# Fitting a nanobody to a Methylobacterium DUF6894 protein

How does a binder grip a surface where oily side chains lie among acidic ones? Burying hydrocarbon is favorable, but stripping water from a carboxylate is costly unless a polar partner replaces it. This site on a DUF6894 domain-containing protein from an unclassified Methylobacterium poses that problem across helix, strand and loop. Every structure and binding outcome here is computed rather than measured.

Target sequence: MSERFYFDLENGVITISDKEGVEAASLEEAMDEARKVISEMAEEIAEAFPGETWLLVVRDEAGSLVARLPIKA

Starting nanobody: QVQLVESGGGLVQAGGSLRLSCAASRSGILIYGMGWYRQAPGKQRELVADINIQGRTKYADSVKGRFTIARDNAKNTAYLQMNSLKPEDTAVYYCNADYVEGGVASLWGQGTQVTVSS

Numbering runs sequentially along each chain, not by an antibody scheme, and all changes are in the nanobody. At the start, its CDR1, CDR2 and CDR3 loops supply mostly nonpolar contacts, while its R56, K58 and framework R71 pair with target D18, E20 and E44, respectively. This design is the current lead.

## L30->A + G103->H

What comes of trimming CDR1 while adding a ring to CDR3? The mutant is a poorer predicted binder. L30 lies against target E44, I45 and F49, a patch alanine probably cannot fill, while G103 only grazes target I14. The mutant has no reliable placement, so its contacts are unknown.

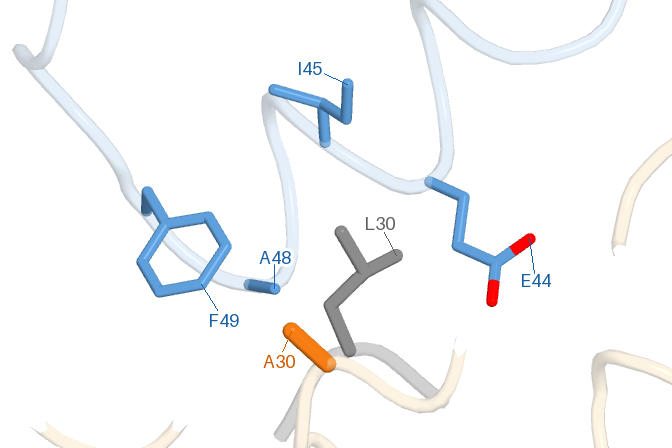
L30->A overlaid on the earlier pose near target E44, I45 and F49, with the old side chain gray, the new one orange and the target blue. Throughout, dashed lines are the polar contacts of just the one model drawn; the text follows the consensus of the predictions, so the two can differ.

## T57->I + V104->L

Do two more hydrophobic side chains make a difference? This mutant outperforms by a wide margin in silico and becomes the current lead. In CDR3, V104 merely brushes target I14, whereas the longer leucine settles against it. CDR2 position 57 makes no consistent contact either way.

Elsewhere, binder Q54 leaves target V37, and binder D50 no longer sits close to the like-charged target E20. Closer packing and less repulsion plausibly help, though neither change is tested alone.

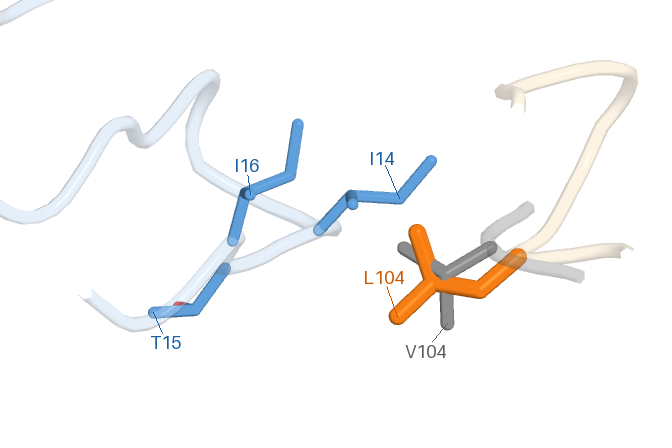
V104->L beside target I14, T15 and I16.

## R56->K + L104->F

Can lysine stand in for arginine, and phenylalanine for leucine? The result is a far poorer predicted binder, with no dependable pose. R56 in CDR2 forms a salt bridge with target D18, hydrogen-bonds to the G21 backbone and rests against G21 and V22. Lysine keeps the charge but lacks the broad guanidinium group, and phenylalanine may fit target I14 less well.

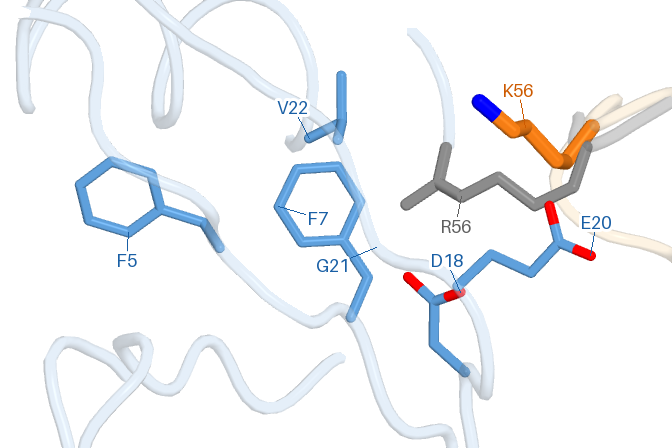
R56->K overlaid on the earlier pose near target D18, G21 and V22.

## R56->V + G102->E

What if CDR2 loses a positive charge and CDR3 gains a negative one? The mutant underperforms badly in silico and cannot be placed with confidence. Valine can form neither of R56's polar bonds. G102 only skims target I14, and glutamate there would bring charge toward a nonpolar residue.

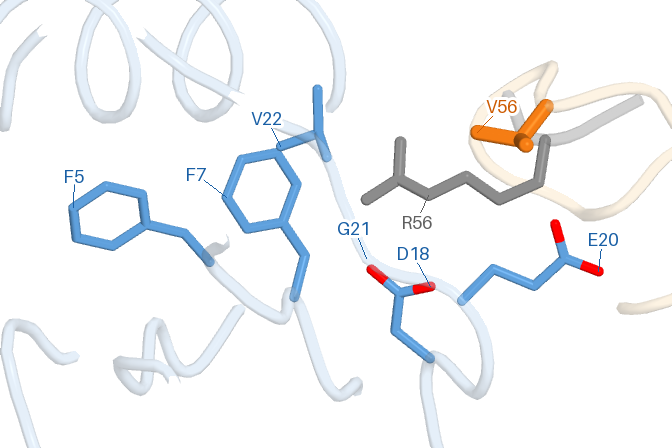
R56->V overlaid on the earlier pose near target D18, G21 and V22.

## I53->K + Q54->Y

How do lysine and tyrosine fare side by side in CDR2? They give a much poorer predicted binder whose pose is uncertain. In the current lead, I53 leans on target M41 and Q54 hydrogen-bonds to the target F7 backbone. A charge against methionine may be costly, which leaves tyrosine's own effect unknown.

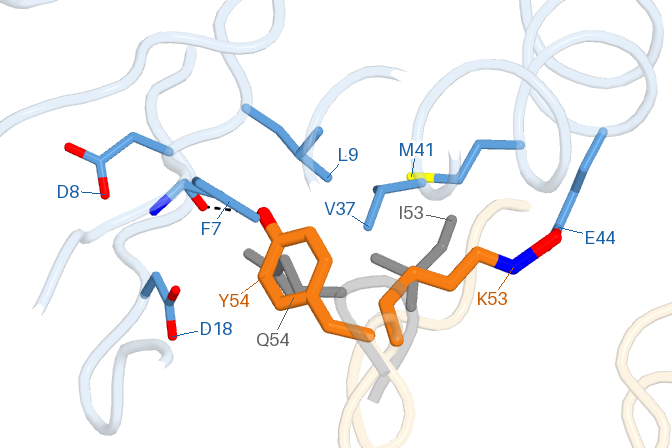
I53->K + Q54->Y near target F7, V37 and M41.

## Y32->T + R56->E

What follows from removing a CDR1 ring and reversing a CDR2 charge? In silico, the mutant underperforms severely, with no trustworthy pose. Threonine offers less surface than Y32 lays against target I16. Glutamate at 56 would face target D18, probably turning attraction into repulsion.

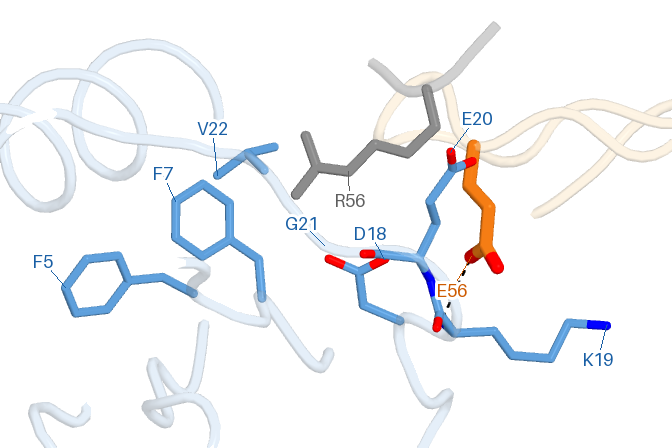
R56->E near target D18, E20 and G21.

## G28->T + I53->V

Do two modest changes in size register? They do, as the mutant is a poorer predicted binder. In CDR1, G28 grazes target E47 and A48, and threonine grazes only A48. V53 still meets target M41. These similar contacts do not clearly explain the loss.

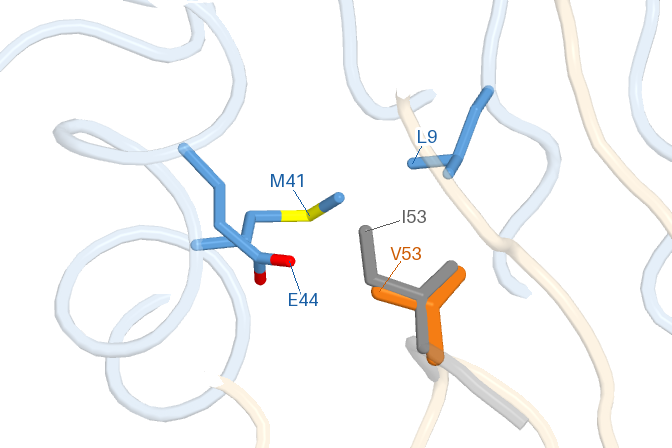
I53->V near target L9, M41 and E44.

## L30->Q + L104->E

What happens when two leucines turn polar? This mutant is a far poorer predicted binder, and its position is unresolved. L30 covers target I45 and F49, and L104 covers target I14. An amide and a carboxylate would probably shed water there without finding good partners.

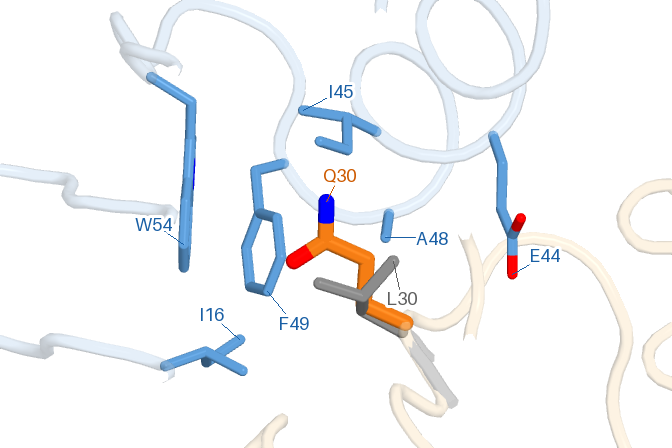
L30->Q overlaid on the earlier pose near target E44, I45 and F49.

## L30->Y + L104->V

How about enlarging one of those leucines and shortening the other? The pair underperforms heavily in silico and yields no credible pose. Tyrosine may fit the hollow by target I45 and F49 poorly, while valine restores the side chain that hardly reached target I14.

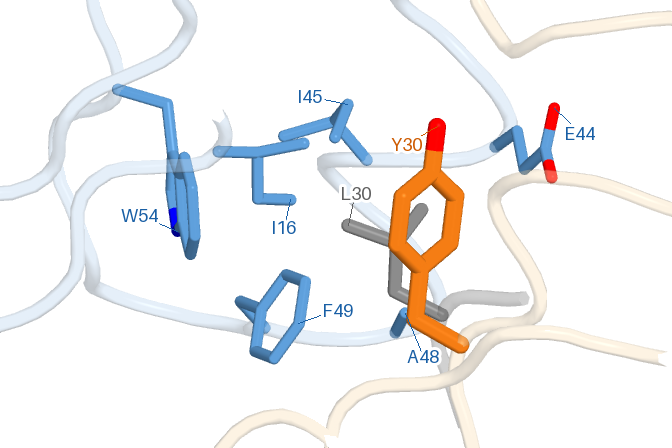
L30->Y near target I45, F49 and W54.

## I31->E + R56->S

Do glutamate in CDR1 and serine in CDR2 suit the site? The mutant is a much poorer predicted binder, with no settled placement. I31 lightly contacts target E44, so glutamate could set acid beside acid. Serine is uncharged and probably too short to take over R56's bonds to target D18 and G21.

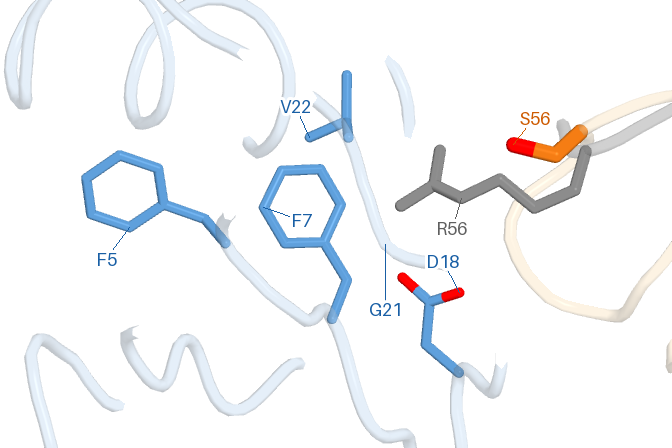
R56->S overlaid on the earlier pose near target D18, G21 and V22.

## G28->R + Y99->F

What does adding an arginine to CDR1 and removing a hydroxyl from CDR3 achieve? The mutant outperforms in silico and takes over as the current lead. Glycine's glancing contacts with target E47 and A48 give way to arginine's with A48 and P50, and position 99 has no regular target contact before or after. Binder I53 now also meets target E44, and binder Q54 regains target V37, so the benefit may be indirect.

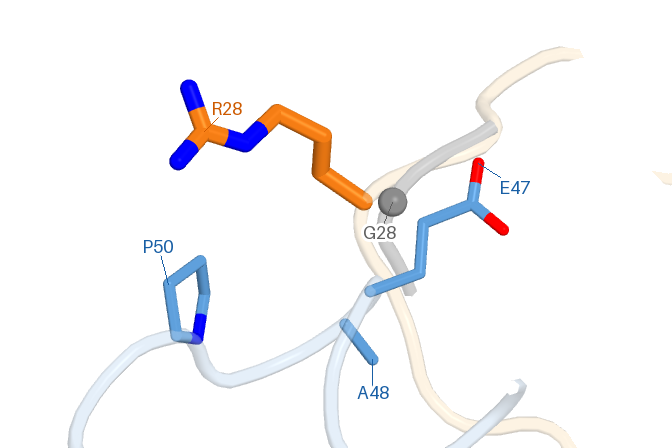
G28->R near target E47, A48 and P50.

## L30->W + I53->L

Is there room for a larger ring system and a shifted branch? A far poorer predicted binder results, with no reliable pose. L30 now nestles among target E44, I45, A48 and F49, and I53 against target M41 and E44. Both replacements are hydrophobic, which suggests that shape matters at one or both positions.

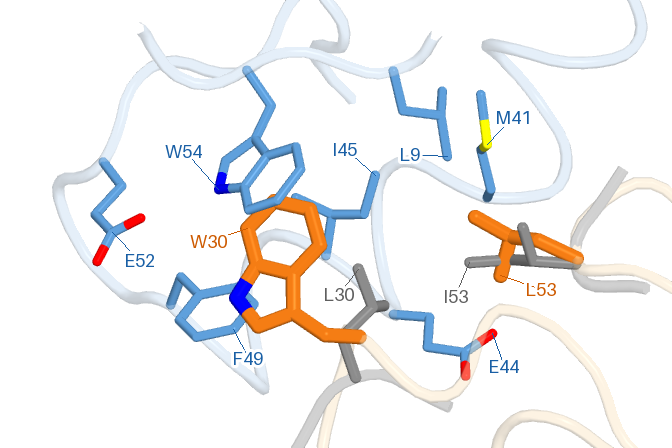
L30->W + I53->L overlaid on the earlier pose near target M41, E44, I45 and F49.

## S27->H + I31->K

Does CDR1 take to histidine and lysine? The mutant underperforms sharply in silico, and its placement is in doubt. S27 has no lasting target contact, and I31 only skims target E44. Lysine might seem to complement that acid, so the contacts leave this result unexplained.

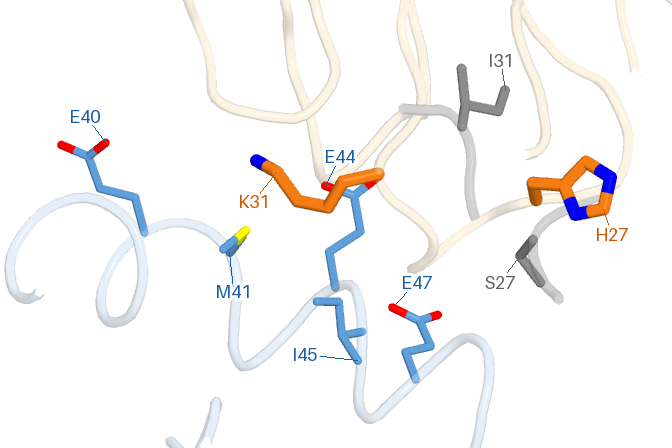
S27->H + I31->K overlaid on the earlier pose near target E40, E44 and E47.

## R28->S + V100->L

What about shortening a CDR1 side chain and lengthening one in CDR3? This gives a much poorer predicted binder with no convincing pose. R28 touches target A48 and P50 only lightly, whereas V100 sits against target I16 and F49. A larger residue may disturb that fit, though losing arginine could also contribute.

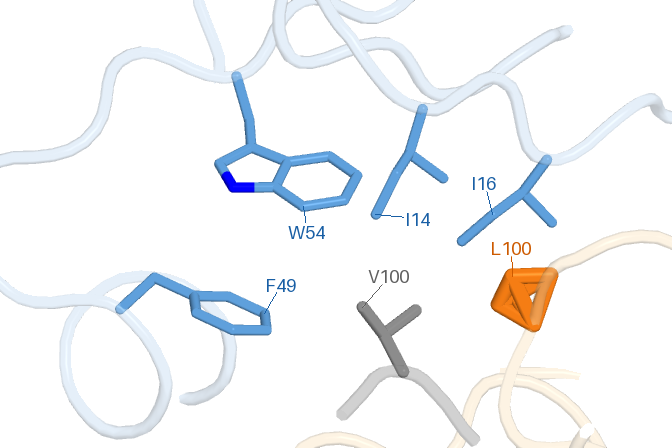
V100->L overlaid on the earlier pose near target I14, I16 and F49.

## L30->R + G102->W

How are a long cation and a bulky ring received? In silico, the mutant underperforms by a large margin and finds no dependable pose. Arginine could in principle pair with target E44, but it would put charge where L30 covers target I45 and F49. Tryptophan adds bulk where glycine just reaches target I14.

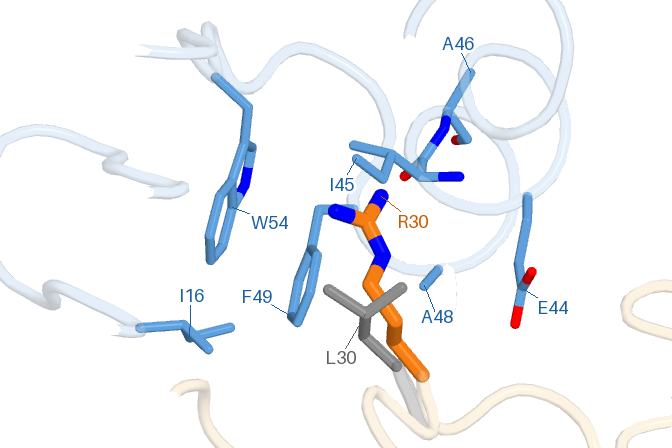
L30->R overlaid on the earlier pose near target E44, I45 and F49.

## Q54->W + A105->V

What does extra bulk in CDR2 and CDR3 bring? The mutant is a far better predicted binder and becomes the current lead. Binder W54 keeps glutamine's hydrogen bond to the target F7 backbone and trades the V37 contact for a broad one with target F7, L9, I16, S17 and D18. Position 105 has no consistent target contact as either residue. The indole's coverage is the likelier cause, although the two changes are not separated.

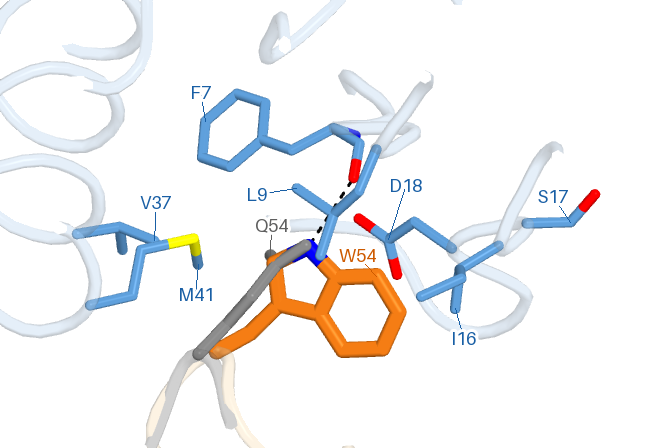
Q54->W near target F7, L9, I16, S17 and D18.

## V100->W + G102->V

How do two larger side chains in CDR3 compare? They underperform in silico. Binder W100 keeps target F49 and reaches target I14 and the target's own W54, but loses target I16. V102 gives up glycine's faint contact with target I14.

Binder L30 gains target W54 and binder L104 gains target I16, while binder W54 loses I16. The added bulk appears to rearrange the packing without improving it.

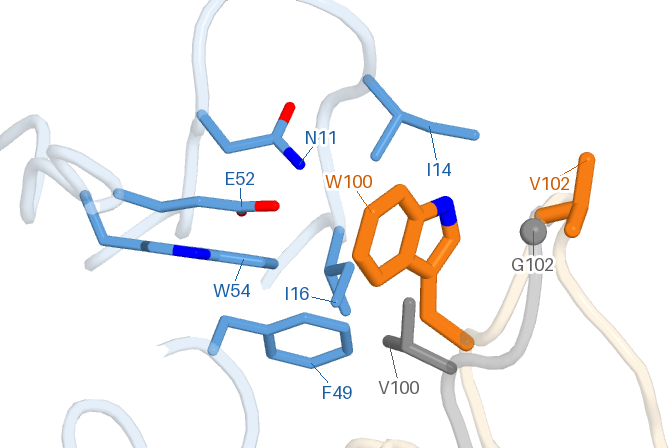
V100->W + G102->V near target I14, I16, F49 and W54.

## I31->L + G102->Q

Do changes at the rim of the interface count? The mutant is a poorer predicted binder. L31 brushes target E44 as isoleucine does, and Q102 grazes target I14 as glycine does. The contacts offer no explanation, though the loop may benefit from glycine's flexibility.

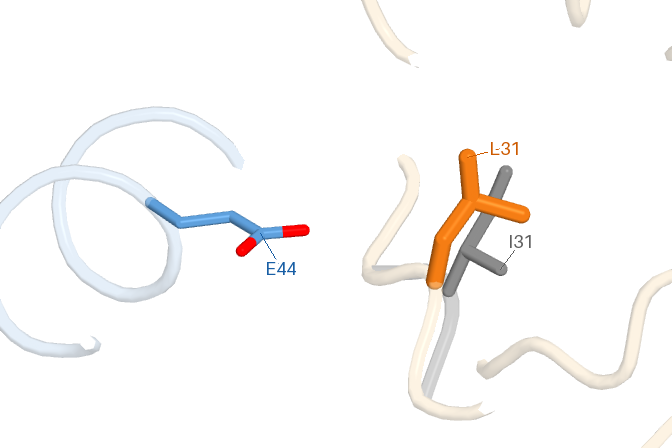
I31->L beside target E44.

## What this target wants

The best design carries G28->R + Q54->W + T57->I + Y99->F + V104->L + A105->V. It is a far better predicted binder than the start, and its interface is modelled with confidence.

Final nanobody: QVQLVESGGGLVQAGGSLRLSCAASRSRILIYGMGWYRQAPGKQRELVADINIWGRIKYADSVKGRFTIARDNAKNTAYLQMNSLKPEDTAVYYCNADFVEGGLVSLWGQGTQVTVSS

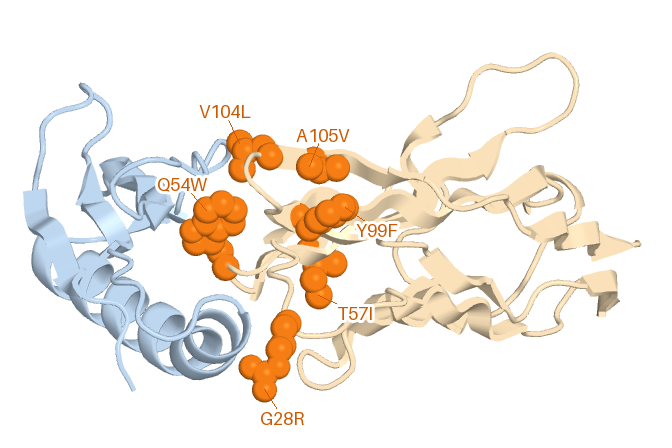
The final complex, with the target pale blue, the binder pale orange and side chains that differ from the start as orange spheres.

The predictions favor closely fitted hydrophobic side chains on the binder: L30 against target I45 and F49, I53 against M41, V100 against I16 and F49, and L104 against I14. They favor Y32 beside target I16 and tryptophan at binder position 54, spread across target F7, L9 and the loop from I16 to D18. For the acids, the favored design keeps R56 bonded to target D18 and the G21 backbone, with framework R71 and N73 meeting target E44.

Because every mutant pairs two changes, single positions are judged by inference. With that caution, the predictions argue against replacing binder R56, even with lysine, and against putting polar or charged groups on the nonpolar patches. They also discourage resizing binder L30 or V100, reshaping I53, and replacing I31 or G102.